Researcher: The target is the immunity protein Imm1 from Amycolatopsis, and the binder is a minibinder of 67 residues.
Target sequence: MIEAWYDGNASGATTVTTAADLDRVLDVVAAMDGPTLAELYTDGDPEKSWLEIGLHGERASLRYVGDDAPNGAHSKGGTFPLPEHGEVLYYFMNNPREYPHDAEIPADLARQAAHDFLTSGGQRPSGVNWTEQDGPL
Starting design: MSEELTPKQRDGLMMIFTDLLKEEARELGYKGFNQVELEVKLRKARTLDEYEEVVEEARKEFEEANQ

Predicted structure:
């Protein structure tokens, strides 16, 4: 089970238990204006794991936090030209969130990763290349 | 006593305090800063008082480690 946060006007998270539940959430996010982020929490618990999924047309970015990425990891792209201006932006409830300039992957790949996150019970999706964040400074 | 923050307000405060504390740790040369541990605590907070408690706890760790 996942709790999804994406709608700043909602009173609480959307509960996701099935693949169809997940696709409904991702379709809503993809239909929002501009690059938009959802946060997916395993059992609604940030102490277990979470997946951030940003969608913008054919582009997406991911961040995973969990036991095998205790400092966090971002998706690592190679399909899209790198932006000339540093980081890429996705908006979570209209707040800007920065992703590394090389994070963007195809949206279809990111959506499959979100499904793998659901079916694995919150493990890091294996079908994506990742860059792990550094540990303590 | 403190009113619960909206999801948008919570996210905004989390981002601000994460950036602020990361900068403070860097300026002090604090080697133990762990952004994910901080994010977990901030994602659990619901009121402004709870955010302030997380921030104060982190600053105390920075100061004690620099002695």
């Amino acid at each position: 089970m996942i709790e999804a946060w994406y709608d700043g006007n909602a009173s609480g998270a959307t509960t996701v238990t099935t693949a169809a539940d997940l696709d409904r959430v991702l379709d809503v996010v993809a239909a929002m204006d501009g690059p938009t982020l959802a946060e997916l929490y395993t059992d609604g618990d940030p102490e277990k794991s979470w997946l951030e999924i940003g969608l913008h047309g054919e582009r997406a970015s991911l961040r995973y936090v969990g036991d095998d990425a205790p400092n966090g990891a971002h998706s690592k792209g190679g399909t899209f030209p790198l932006p000339e201006h540093g980081e890429v932006l996705y908006y979570f409830m209209n707040n800007p969130r920065e992703y590394p300039h090389d994070a963007e992957i195809p949206a279809d790949l990111a959506r499959q990763a979100a499904h793998d996150f659901l079916t694995s019970g919150g493990q890091r999706p294996s079908g994506v290349n990742w860059t792990e964040q550094d540990g303590p400074l | 006593m403190s009113e619960e923050l909206t999801p948008k307000q919570r996210d905004g405060l989390m981002m601000i305090f994460t950036d602020l504390l990361k900068e403070e740790a860097r300026e002090l040369g604090y080697k133990g800063f762990n952004q994910v541990e901080l994010e977990v605590k901030l994602r659990k907070a619901r009121t402004l008082d709870e955010y302030e408690e997380v921030v104060e706890e982190a600053r105390k760790e920075f100061e004690e480690a620099n002695q």
How does the starting design sit on the target?

Modeller: In the predicted complex, two binder helices and the loop between them cover one face of the target. On helix 1, binder P7 rests against target W5 and M93, K8 makes a backbone H-bond to N95, and D11 forms a salt bridge with R97 and an H-bond to N95, despite lying near the like-charged E39. In the loop, F33 covers target L137. On helix 2, V36 sits against V65, P70 and N71, while V40 and E39 lie on W50, and E39 also pairs with R63. R43 bridges to target E39 and E52, and K44 to E47. Helix 3 stays behind, away from the target. All structures and rankings here are computed from models; no binding has been tested by experiment.

Researcher: Take the mutant N34D/Q35H, at the end of the loop and the start of helix 2. How does it rank?

Modeller: It ranks about level with the starting design, which stays the current lead. N34 only grazes target N71, and D34 loses even that. Q35 has no lasting contact; H35 lightly touches R63, N71, Q133 and D134. Such slight contacts probably carry little weight either way.

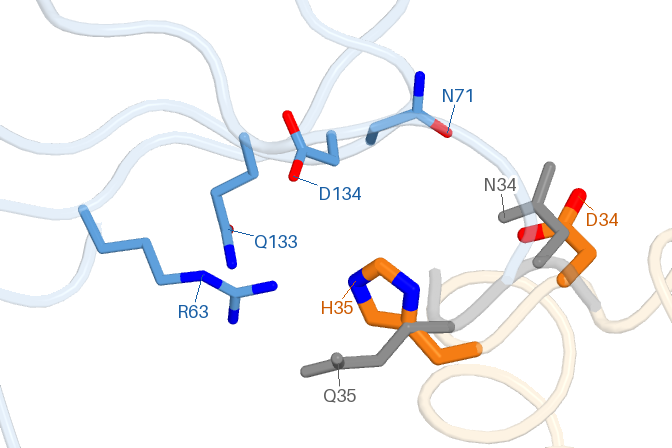
N34D and Q35H near target R63, N71, Q133 and D134, with the old side chains gray, the new ones orange and the target's residues blue. Throughout, dashed lines are the polar contacts of just the one model drawn; some don't hold up in repeat predictions, and the text doesn't count them.

Researcher: Next is F33Y/R43H, one mutation in the loop and one on helix 2.

Modeller: This mutant is inferior by the score, so the starting design remains the lead. F33 covers target L137, and R43 pairs with E39 and E52, H-bonds to Y41 and lies over Y41, P46 and W50. The model doesn't place the mutant reliably, so its new contacts can't be read. One likely factor is that histidine, smaller than arginine and mostly uncharged, is a poor partner for two acids.

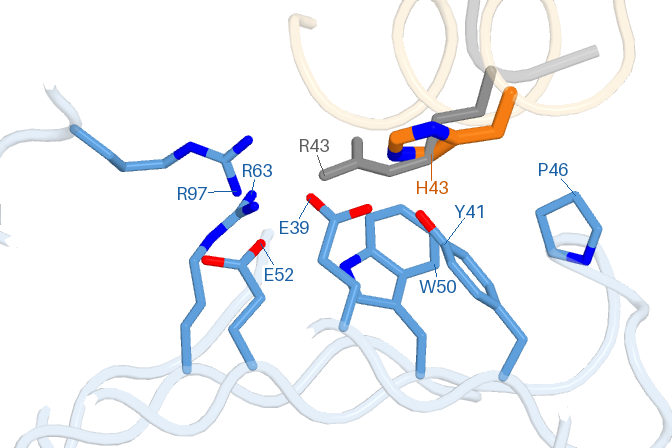
R43H beside target E39, Y41, P46, W50, E52, R63 and R97.

Researcher: What about K8H/R26H/F33Y/V40L, spread over both helices and the loop?

Modeller: It ranks worse, and the lead is unchanged. In the lead, K8 holds target N95, R26 grazes L137, F33 covers L137 and V40 lies on W50. No trustworthy placement comes out for the mutant. With four mutations together, the cause can't be assigned, and no contacts are available to narrow it down.

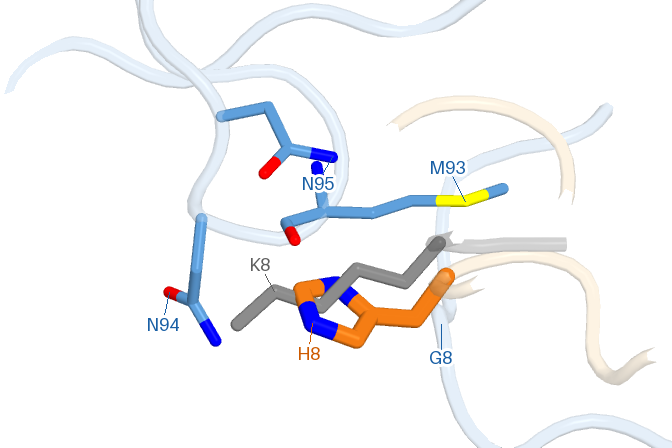
K8H beside target G8, M93, N94 and N95.

Researcher: And M15Q/R43K, on helices 1 and 2?

Modeller: This one is superior by the score and becomes the current lead. Q15 only brushes target R97, where M15 sits firmly against it. K43 keeps the salt bridge with E39, the H-bond to Y41 and the packing on Y41, P46 and W50. It gives up the bridge to E52, but also R43's closeness to the like-charged R63 and R97. Less charge repulsion may help, though the two mutations aren't separated.

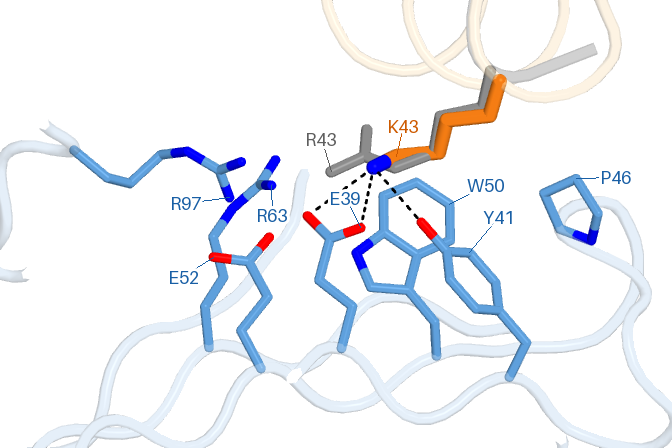
R43K beside target E39, Y41, P46, W50, E52, R63 and R97.

Researcher: Now P7N/G12D/K31F, with two mutations on helix 1 and one in the loop.

Modeller: It ranks worse than the M15Q/R43K lead, which stays. Yet the mutant gains contacts: N7 still covers target W5 and M93, adds G8, A10, S11 and G12, and H-bonds to the backbone of D7 and G12. D12 H-bonds to N95, which G12 merely grazes. F31 touches L137 lightly, much as K31 does. Against that, K8 loses its backbone H-bond to N95 and V36 its packing on P70. The contacts don't settle why the ranking falls.

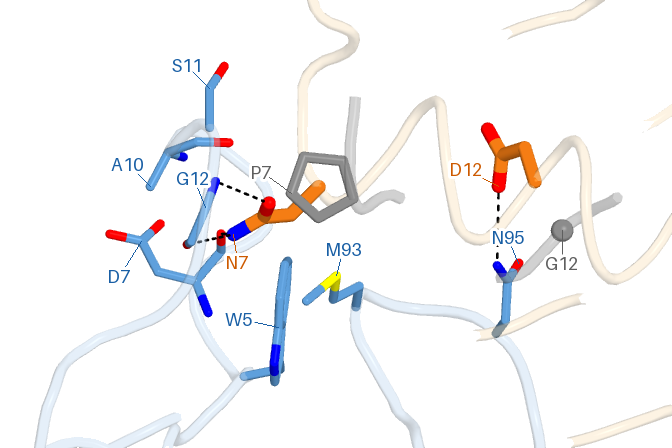
P7N and G12D beside target W5, D7, A10, S11, G12, M93 and N95.

Researcher: How does K8H/G12N/V36S/K44N do, again across helices 1 and 2?

Modeller: Far worse by the score; the lead stands. In it, K8 makes a backbone H-bond to target N95, G12 grazes N95, V36 sits on P70 and N71, and K44 packs on P46 and E47 and bridges to E47. The mutant has no dependable placement. K44N removes a positive charge facing an acid, which may contribute, but four mutations share the result.

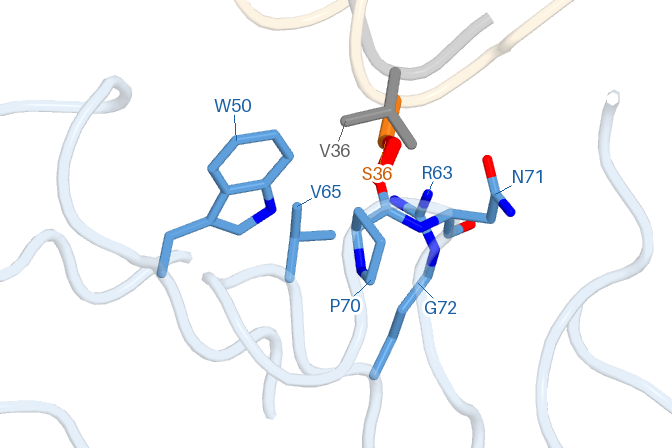
V36S beside target W50, R63, V65, P70, N71 and G72.

Researcher: Consider N34S/A58V, one in the loop and one on helix 3.

Modeller: It ranks better and is the new current lead. N34 just grazes target N71 and P136, and S34 has no lasting contact. Position 58 is away from the target with either side chain. The contacts therefore don't explain the gain, and neither mutation can be credited alone.

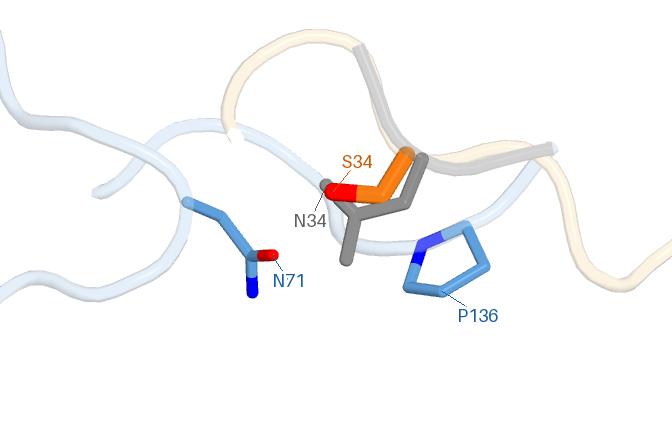
N34S near target N71 and P136.

Researcher: From that lead, what does K8R/T18I/K43R/V58A do? It puts the starting residues back at 43 and 58.

Modeller: The mutant is inferior by the score, so the lead keeps lysine at 43 and valine at 58. R8 keeps most of K8's contacts with target G8, M93 and N95. R43 regains a salt bridge with E52 beside the one with E39, but again lies near R63 and R97. That repulsion may offset the extra bridge. Positions 18 and 58 touch nothing on the target, and the four mutations aren't separated.

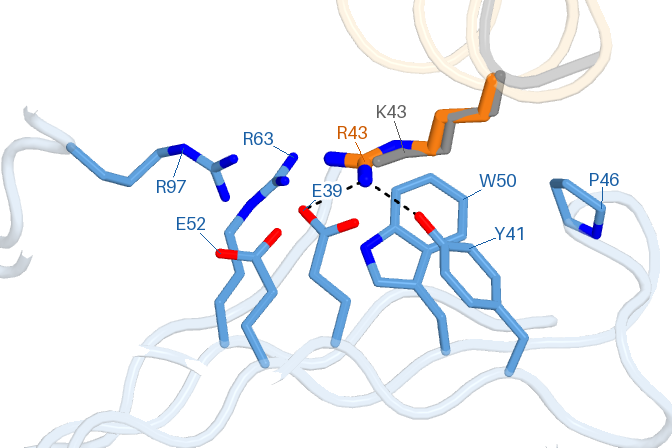
K43R beside target E39, Y41, P46, W50, E52, R63 and R97.

Researcher: D11I/A25F, then, both on helix 1?

Modeller: That ranks far worse, and the lead holds. D11 pairs with target R97, H-bonds to N95 and rests on F92. I11 packs on F92 and N95 but has no charge for R97, a plausible cost. A25 grazes L137, and F25 has no lasting contact. P7 and K8 also lose contacts around G8 and A10, and either mutation could be involved.

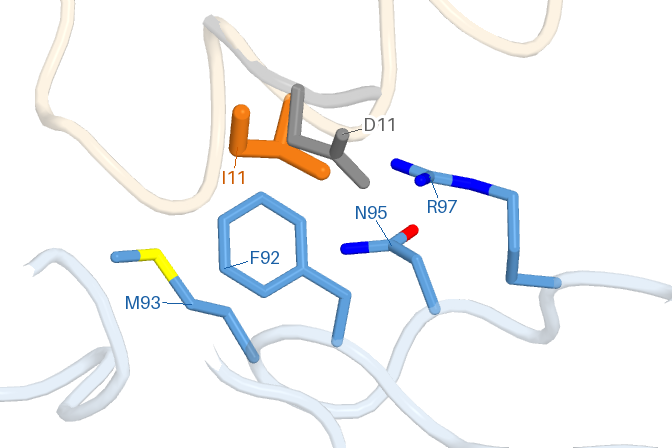
D11I beside target F92, M93, N95 and R97.

Researcher: And K8M/T18V/E37D, with two mutations on helix 1 and one on helix 2?

Modeller: It is superior by the score and takes over as the current lead. K8 packs on target G8, shares a backbone-to-backbone H-bond with it, and H-bonds to N95 and the backbone of M93. M8 has fewer polar contacts: it packs on M93 and makes a backbone H-bond to N95. An oily side chain may suit M93 better than a charged one. T18V and E37D lie off the interface, but their share isn't excluded.

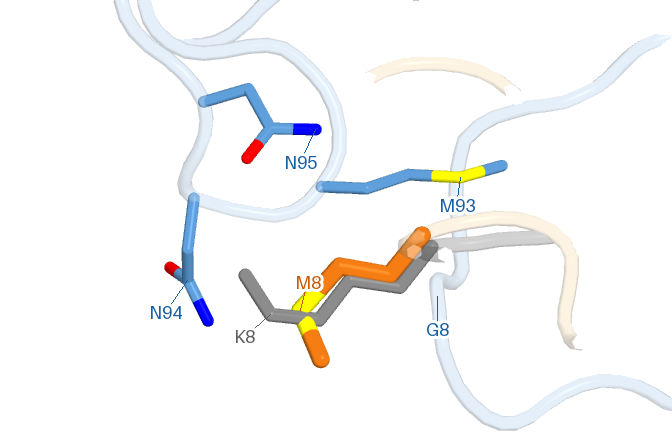
K8M beside target G8, M93, N94 and N95.

Researcher: Next, K22Y/Q35S/Y51M/V54I, which reaches from helix 1 to helix 3.

Modeller: This ranks better and becomes the current lead. K22 grazes target L137, while Y22 packs on it; a large aromatic ring plausibly suits that greasy residue better. S35 drops Q35's faint touch on R63, and positions 51 and 54 don't reach the target. Elsewhere, G32 gains a backbone-to-backbone H-bond with L137 and S34 packs on P136, while V36 loses V65 and P70. The four mutations share the credit.

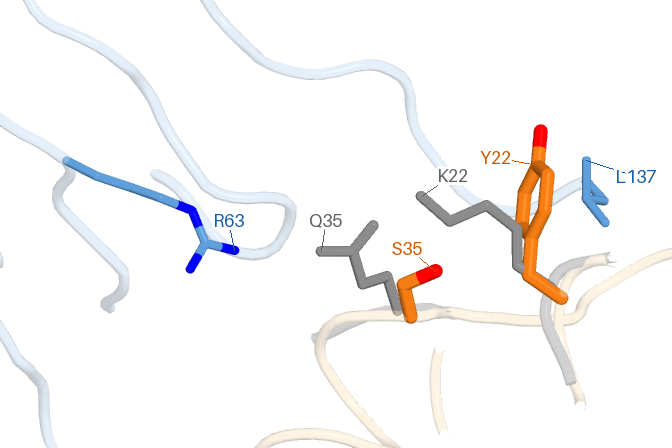
K22Y and Q35S near target R63 and L137.

Researcher: What happens with P7L/R10K/Y22F, all on helix 1?

Modeller: The ranking is far worse, so the lead stays. L7 still covers target W5 and M93, and K10 loses R10's light touch on W5. F22 leaves L137 for G135 and P136. M8 no longer packs on M93, and the backbone H-bonds from G32 and F33 to L137 disappear. Those losses fit the drop, but which mutation causes them is unclear.

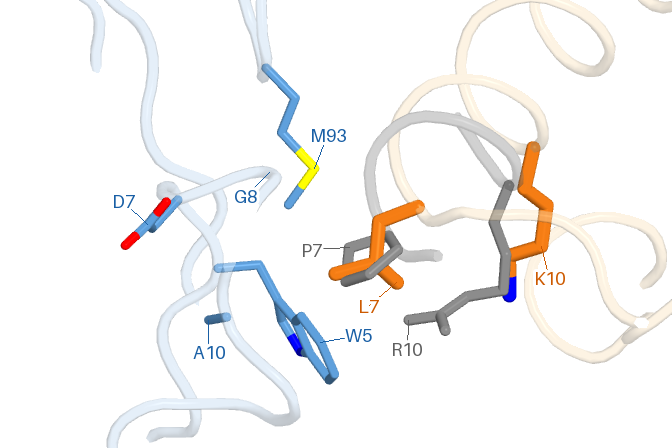
P7L and R10K beside target W5, D7, G8, A10 and M93.

Researcher: R10V/V40D/K43Q is next, on helices 1 and 2.

Modeller: It falls far below the lead by the score, and the lead is kept. There, R10 grazes target W5, V40 packs on E47 and W50, and K43 bridges to E39, H-bonds to Y41 and covers Y41, P46 and W50. The mutant can't be placed with confidence. V40D and K43Q both make the binder less positive near acidic E39 and E47, a likely handicap, though the mutations come together.

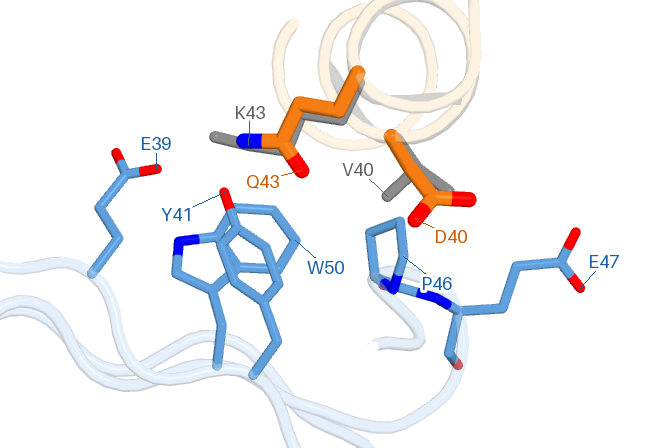
K43Q and V40D laid onto the earlier design's pose, beside target E39, Y41, P46, E47 and W50.

Researcher: How about D11N/V36W, one mutation on each contacting helix?

Modeller: Far worse again, with no change of lead. D11 bridges to target R97, H-bonds to N95 and packs on F92, and V36 sits on N71. No reliable placement emerges for the mutant. Asparagine is close to aspartate in size but lacks the charge for R97, which may matter; W36 is also much bulkier, so the blame stays shared.

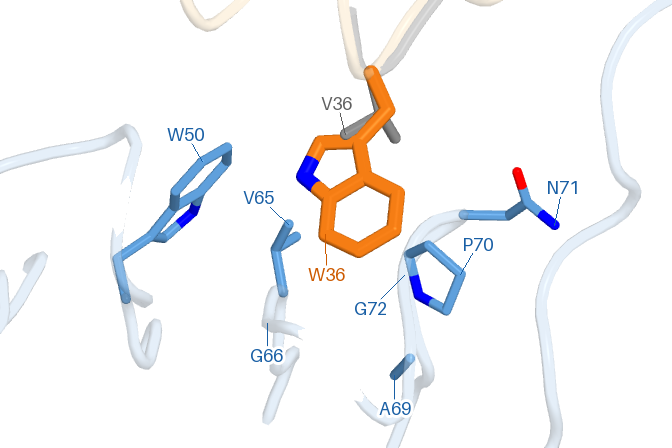
V36W laid onto the earlier design's pose, beside target W50, V65, G66, A69, P70, N71 and G72.

Researcher: Then D11H/A25L/K43Y, which also spans helices 1 and 2.

Modeller: It ranks far worse than the lead, and the whole binder shifts on the target. H11 packs on W5, Y41 and F92 and H-bonds to E39, but the bridge to R97 is gone. Y43 stays on Y41 and P46 and H-bonds to the backbone of G44, without K43's bridge to E39. L25 loses A25's light touch on L137. M8 moves to W5, S11 and G12, and Y22 comes off L137. Losing both salt bridges probably hurts, though A25L isn't ruled out.

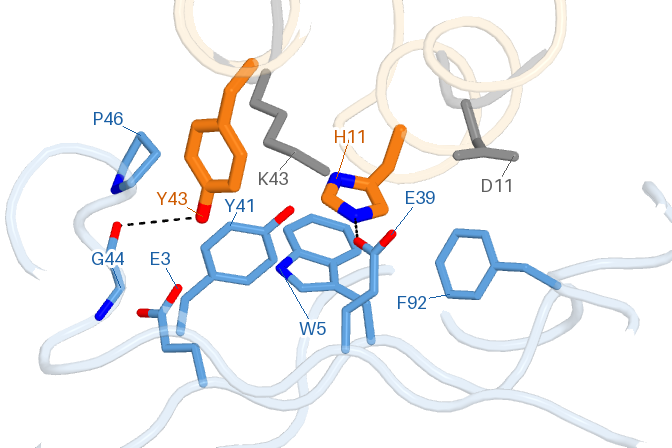
K43Y and D11H beside target E3, W5, E39, Y41, G44, P46 and F92.

Researcher: And D11I/F33P/V36I/V40F?

Modeller: The mutant is far inferior by the score; the lead remains. In the lead, D11 holds target R97 and N95, F33 packs on L137 and shares a backbone-to-backbone H-bond with it, V36 sits on N71, and V40 covers E47 and W50. The mutant's placement isn't trustworthy. Isoleucine again offers no charge to R97, one possible reason among four mutations.

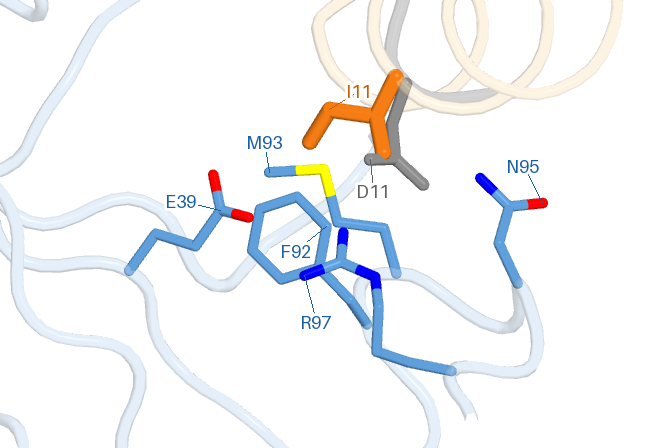
D11I laid onto the earlier design's pose, beside target E39, F92, M93, N95 and R97.

Researcher: T6Y/K31D/E39D touches both loops and helix 2. Where does it land?

Modeller: Far below the lead, which is kept. E39 packs on target W50 and bridges to R63, although it lies near like-charged E52. D39 has the same charge on a shorter side chain and only brushes R63, so reach may be the problem. Y6 gains packing on N9, and D31 loses a faint touch on L137. The backbone H-bonds from M8 to N95 and from G32 and F33 to L137 vanish too, so E39D can't take all the blame.

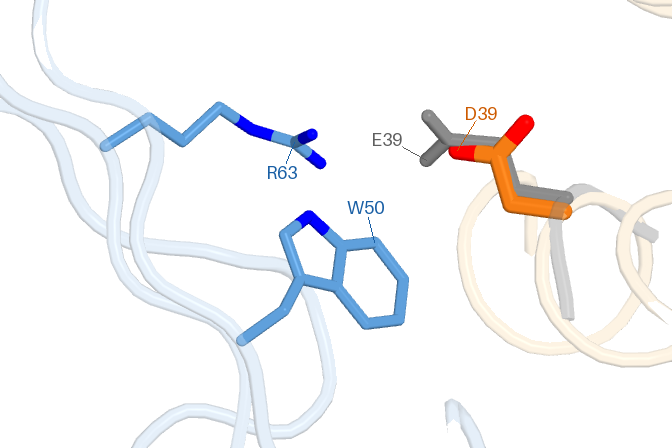
E39D beside target W50 and R63.

Researcher: What does D11E/A25S/V36Y/V40Y give?

Modeller: A far worse ranking, and the lead doesn't change. D11 serves R97 and N95 on the target, A25 grazes L137, V36 rests on N71, and V40 packs on E47 and W50. The mutant lacks a dependable placement. E11 keeps the negative charge, so charge loss isn't the explanation here; the added bulk of two tyrosines may be, but the mutations aren't separated.

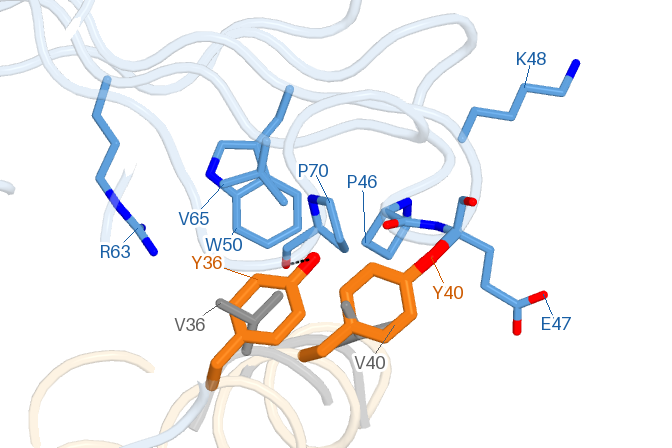
V36Y and V40Y beside target P46, E47, K48, W50, R63, V65 and P70.

Researcher: Which design is best overall?

Modeller: The mutant that brings in K22Y/Q35S/Y51M/V54I, on top of the earlier gains, is the overall best. It ranks far better than the starting design, and its predicted interface is confident.
Final design: MSEELTPMQRDGLMQIFVDLLYEEARELGYKGFSSVDLEVKLKKARTLDEMEEIVEEVRKEFEEANQ

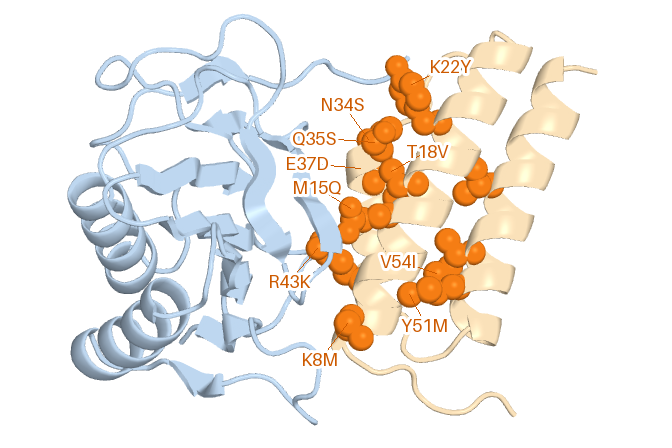
The whole final complex, with the target pale blue, the binder pale orange and the side chains that differ from the start as orange spheres.

Researcher: So what does this target want from a binder?

Modeller: The predictions favor complementary charges around a few snug, greasy contacts. On helix 1, they favor aspartate at 11 for target R97 and N95: isoleucine, asparagine, histidine and glutamate all appear in far worse mutants. Proline at 7 suits W5 and M93; asparagine and leucine keep those contacts, yet their mutants rank worse. Methionine at 8 is favored beside M93, and tyrosine at 22 beside L137.

On helix 2, lysine at 43 is favored for E39 and Y41, over arginine, histidine, glutamine or tyrosine. Lysine at 44 faces E47, and glutamate at 39 reaches R63 and W50 where aspartate falls short. Valine stays at 36 and 40: smaller, larger and acidic replacements all sit in worse mutants. In the loop, F33 covers L137, and neither tyrosine nor proline appears in a better mutant.

The things to avoid are losing the charge partners of R97, E39, E47 and R63, crowding the valines, and judging by the number of contacts alone. Nearly all these mutations are tried in company, so each preference is a lean, not a proof.